Q: What is the starting design, and how does it sit on its target?

The target, a bacterial carrier domain-containing protein: MHNLTTDSVLDELQPIFQEALDKPNLTVTLSSNAMNTPDWDSLAHIEIIEMVERHYKIKFGLGELQDLKDVNDLVKLTIEKVAKL

The starting 93-residue minibinder: SKRFKRRLFRILDSEAFEELLESGPTFDEVRDYLRSQLDSEELDELLDIVSDEIREVLEKGRARGKSAKRIAEAIQFVFNQAIRELEAEEAAQ

Computed backbone of the complex, before any changes:
Amino acid sequence: MHNLTTDSVLDELQPIFQEALDKPNLTVTLSSNAMNTPDWDSLAHIEIIEMVERHYKIKFGLGELQDLKDVNDLVKLTIEKVAKL
Amino acid sequence: SKRFKRRLFRILDSEAFEELLESGPTFDEVRDYLRSQLDSEELDELLDIVSDEIREVLEKGRARGKSAKRIAEAIQFVFNQAIRELEAEEAAQ
Repeated sequence: MHNLTTDSVLDELQPIFQEALDKPNLTVTLSSNAMNTPDWDSLAHIEIIEMVERHYKIKFGLGELQDLKDVNDLVKLTIEKVAKL
Repeated sequence: SKRFKRRLFRILDSEAFEELLESGPTFDEVRDYLRSQLDSEELDELLDIVSDEIREVLEKGRARGKSAKRIAEAIQFVFNQAIRELEAEEAAQ
């Protein structure tokens, strides 16, 4: 894993969201969230988190997940967690 | 309230709650447990709002082979979204 940017992480999130939501043509943006993205329910949410953790070899804590409002927050947190590995 | 939310999520993240979820509980059993740990009108209101979603998480999470820990995280997501919606409604008044 080398230099992560907002754009590179967002690109890597696309197949994760597409698989978790079963929407192969979905494109998420930094403003995407559970309220504006169809089929992003609680089970899809934990699947997304599991896939991100596995892909980047990181672990999210309870307080960190509670504060996430959108994909931008997820991207920032992912970069932060990877940097501390 | 922030105190209520902190207490609720500490319960949802506890080993005791995870052990309950390993037993394959019904929603009624989950509700009764949560009420025994946190006697609050805010909890009762949330449970009324989220009951169908929690029933679905318990049923489908088990059917999909999700661990008790992951089911607890899904339940946390449901409560968190419901709290955010209530807080947004209050701010708009």

A: The structures and outcomes here are all computed predictions, untested by experiment. The binder lays helix 5 across the target, with Ala74 against the target's Ser42 and Ile46, and Phe77 against its Asp41, Ser42 and His45. Binder Lys66, in the preceding loop, forms a salt bridge to target Glu50, and binder Arg70 to both Glu50 and Glu53. Binder Asn80 and Arg84 hydrogen-bond to the target's backbone, while helices 1 and 4 meet target Leu62 and Leu43, respectively.

Q: What does K66R/R70V/F77G/R84D do to the binder?

A: Computed binding falls sharply, and no reliable pose emerges. Arg70's charge, Phe77's ring and Arg84's hydrogen-bond donors disappear together, so no single mutation can be blamed.

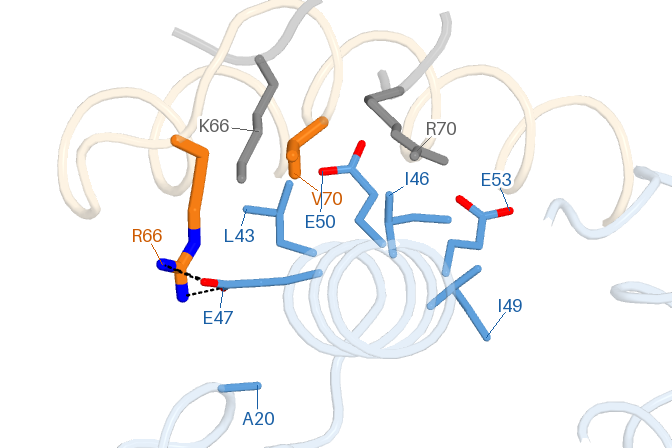
R70V and K66R near target Ile46, Glu50 and Glu53, with old side chains gray, new ones orange and target residues blue. These views use one predicted model apiece and draw its polar contacts as dashes; the discussion ignores those that don't recur across predictions.

Q: And R64G/F77S/V78E/R84A?

A: Another large predicted loss, with no dependable placement. Binder Phe77 and Arg84 are again replaced, and an acid arrives beside target Ser42, plausibly an awkward place for charge.

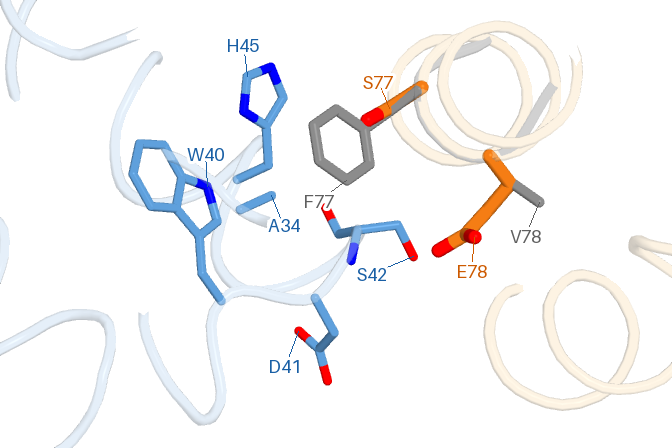
F77S and V78E, laid onto the earlier pose, near target Asp41, Ser42 and His45.

Q: How does N80Q fare?

A: It is predicted to strengthen binding and becomes the current lead. The longer amide on helix 5 keeps the hydrogen bond to target Gln66's backbone, and binder Arg84 now rests against target Lys69. The extra reach may let the helix settle better.

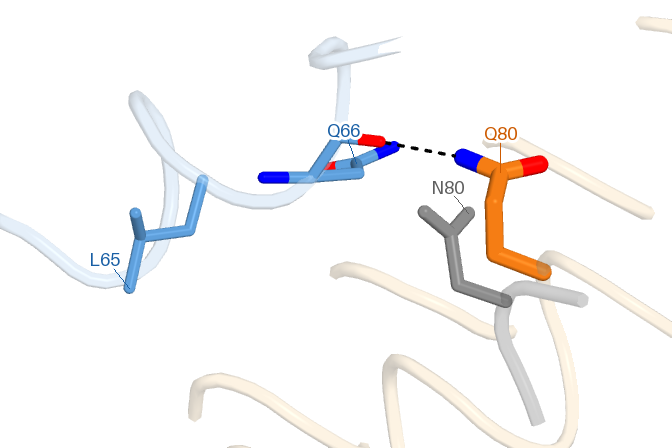
N80Q beside target Leu65 and Gln66.

Q: What about Q76S?

A: Computed binding goes up, and the mutation is kept. Binder Gln76 only grazed target Leu62 and Gln66. Serine hydrogen-bonds to that Gln66, and binder Gln80 now packs against it too, suggesting that a small polar group fits this spot better.

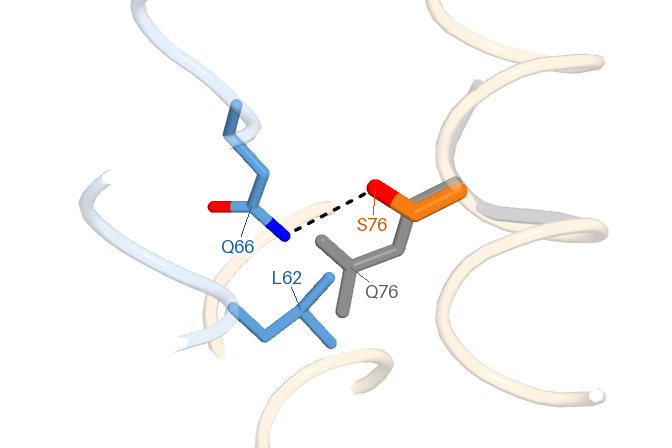
Q76S beside target Leu62 and Gln66.

Q: What comes of L12Y/G61S/K66E/Q81E?

A: A large predicted loss. Binder Lys66 paired with target Glu47 and Glu50, whereas glutamate puts a negative charge near Glu50. Repulsion is a likely contributor, since the other mutated positions keep similar contacts.

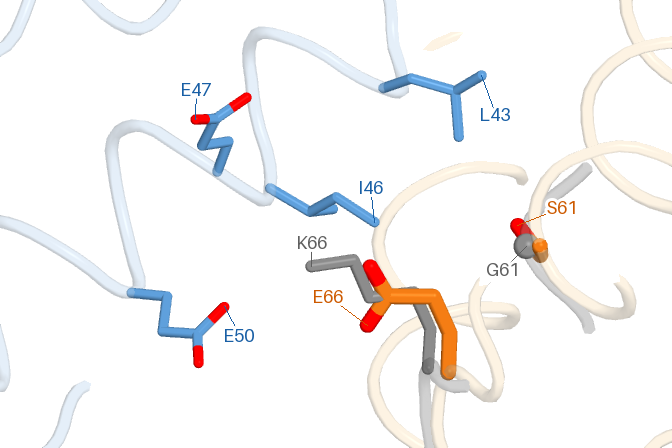
K66E and G61S near target Leu43, Glu47 and Glu50.

Q: And R70I/A74K/S76T/F77Y?

A: Computed binding drops steeply, leaving the pose uncertain. Isoleucine cannot make binder Arg70's salt bridges, and lysine may crowd target Ser42 and Ile46, where alanine fitted. Tyrosine's own effect cannot be separated out.

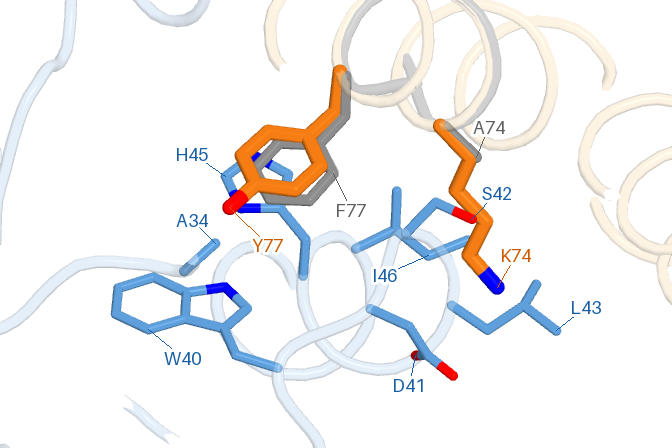
F77Y and A74K, laid onto the earlier pose, near target Ser42, His45 and Ile46.

Q: What happens with E56H/K60V/A72V/E73Q?

A: This round brings a predicted gain, and all four mutations carry forward. Binder Val60 takes over lysine's packing on target Leu43, and Gln73 takes over glutamate's on target Leu62 and Leu65. His56 and Val72 add glancing contacts. Uncharged side chains probably suit these leucines better.

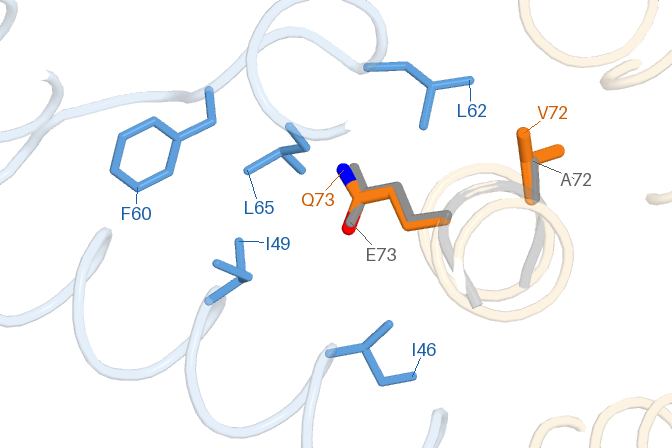
E73Q and A72V near target Leu62 and Leu65.

Q: What does the reversal Q80N do?

A: Computed binding holds about level, so Gln80 stays. Asparagine keeps the backbone bond to target Gln66. Binder Ser76 loses its bond to that residue, while Arg84 gains one to its backbone. Glutamine's earlier advantage may depend on its surroundings.

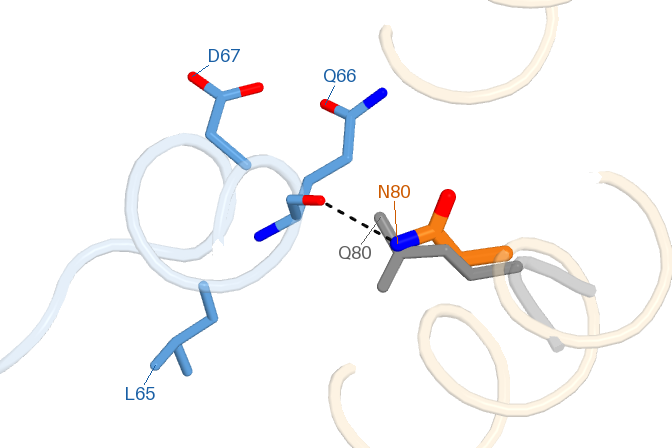
Q80N beside target Leu65, Gln66 and Asp67.

Q: And E42R?

A: Predicted binding is essentially unchanged, and the current lead stands. Neither side chain at this helix 4 position makes lasting target contact. Binder Ser76's hydrogen bond disappears here too, apparently at little cost.

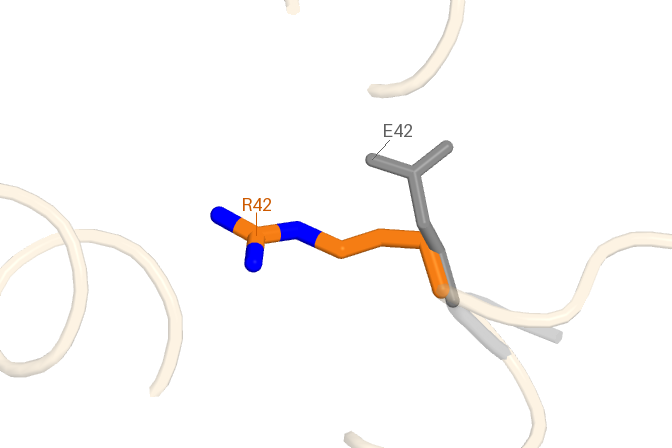
E42R, with no target residue close enough to draw.

Q: How about F9N/R70T/Q81V/R84D?

A: It is predicted to weaken binding greatly, and the pose shifts. Binder Thr70 hydrogen-bonds to target Glu50 but cannot replace arginine's salt bridges, and Lys66 loses its bridge to Glu50 too. The other mutations give up packing on target Gln66 and Ala34 and a bond to Leu68's backbone.

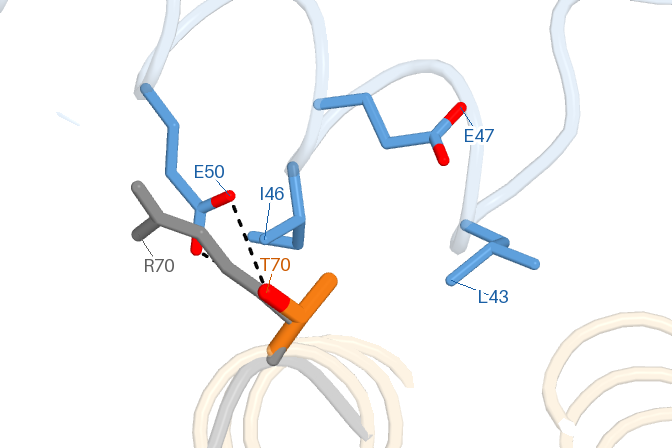
R70T near target Glu47 and Glu50, with the old binder laid onto the new pose.

Q: What does V72I/Q73A/Q81E/A88E give?

A: Computed binding goes down. Binder Gln73 lay against target Leu62 and Leu65, which alanine scarcely reaches, and Arg84 loses its bond to target Leu68's backbone. New packing on target Met35, from binder Glu88 and Arg84, seemingly fails to compensate.

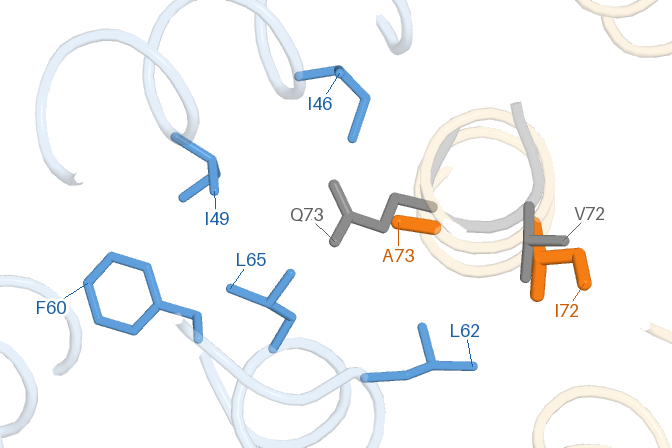
Q73A and V72I near target Leu62 and Leu65.

Q: And V57A/K69E/V72I/V78I?

A: Computed binding rises, making this the current lead. Binder Ile78 presses on target Ser42, which valine only brushed, while Ala57 lightly meets Ser42 and Leu43. Binder Ile72 still skims target Leu62, and Glu69 makes no steady contact. A snugger fit around Ser42 may explain the gain, which comes despite losing Ser76's hydrogen bond.

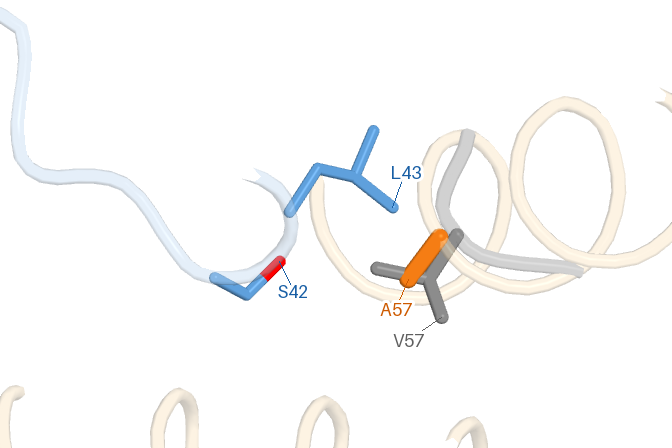
V57A beside target Ser42 and Leu43.

Q: What follows from L12M/K66E/Q73K/F77I?

A: A heavy predicted loss, without a trustworthy pose. The binder's Lys66 charge is reversed near target Glu50, a lysine replaces Gln73 beside the target's leucines, and Phe77's ring is gone. Any of these could matter.

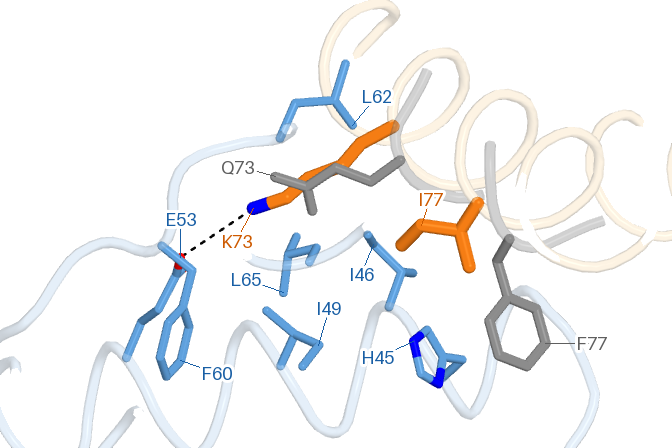
F77I and Q73K near target His45, Leu62 and Leu65.

Q: What about L12A/E69R/S76P/E85D?

A: Computed binding plunges, and the binder finds no convincing placement. Ser76 sat against target Leu62, and proline there could distort helix 5. The other three positions had little or no target contact, though their mutations might affect the fold.

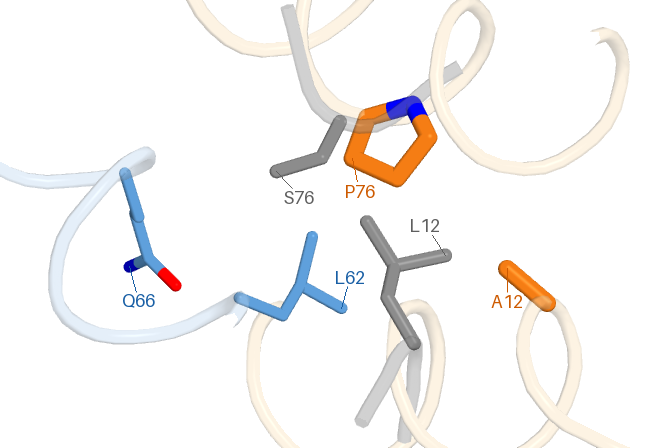
S76P and L12A near target Leu62 and Gln66.

Q: And I72V/Q73V/A74Y/I78D?

A: The predicted loss is large. Binder Tyr74 extends to target Leu43, Val73 adds packing on target Ile46, and Asp78 trades packing for a hydrogen bond to target Ser42. But binder Arg70 loses its salt bridge to target Glu50, perhaps because tyrosine's bulk displaces the helix.

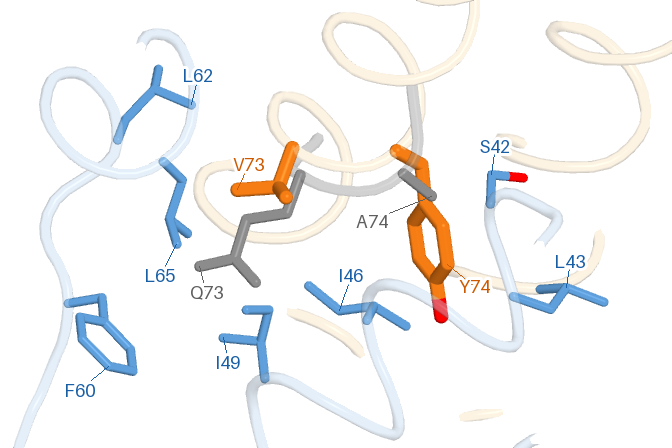
Q73V and A74Y near target Ser42, Ile46 and Leu62.

Q: What does R7A do?

A: Computed binding hardly moves, and the mutation is not kept. This helix 1 position has no persistent target contact with either residue.

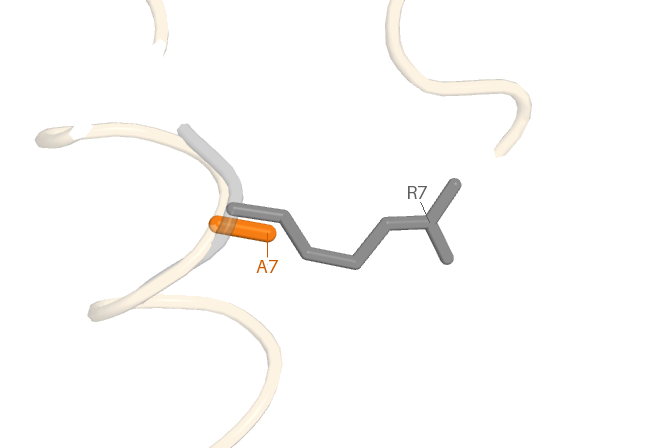
R7A, with no target residue near enough to show.

Q: And E59R?

A: There is no clear predicted change, so the current lead remains. Neither glutamate nor arginine at this helix 4 position steadily engages the target.

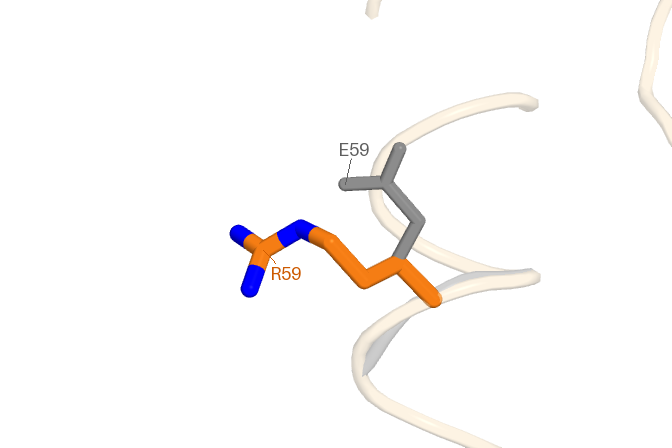
E59R, with no target residue in drawing range.

Q: Which design is best overall?

A: The one reached with V57A/K69E/V72I/V78I. It has a confidently modelled interface and a large predicted gain over the start, from which it differs by E56H/V57A/K60V/K69E/A72I/E73Q/Q76S/V78I/N80Q.

Its sequence: SKRFKRRLFRILDSEAFEELLESGPTFDEVRDYLRSQLDSEELDELLDIVSDEIRHALEVGRARGKSAERIIQAISFIFQQAIRELEAEEAAQ

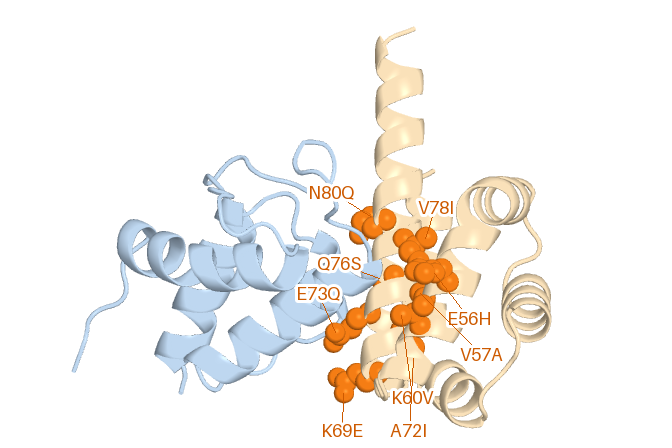
The final complex, with the target pale blue, the binder pale orange and side chains that differ from the start as orange spheres.

Q: What does this target want from a binder?

A: The predictions favor positive charge at binder positions 66 and 70, facing the target's acidic Glu50 and Glu53. They favor Phe77 against target Ser42 and His45, with a small Ala74 and a nonpolar Ile78 alongside. Uncharged Val60 and Gln73 appear to suit the target's exposed leucines. Near target Gln66, they favor a small serine at binder position 76 and an amide at 80 to bond with the backbone, with Arg84 retained further along the helix.

They disfavor acids at binder positions 66, 78 and 84, bulk at 74, proline within helix 5, and giving up Arg70 or Phe77. Those warnings all come from combined mutations, so each residue's share is inferred. Charge changes away from the interface make little predicted difference.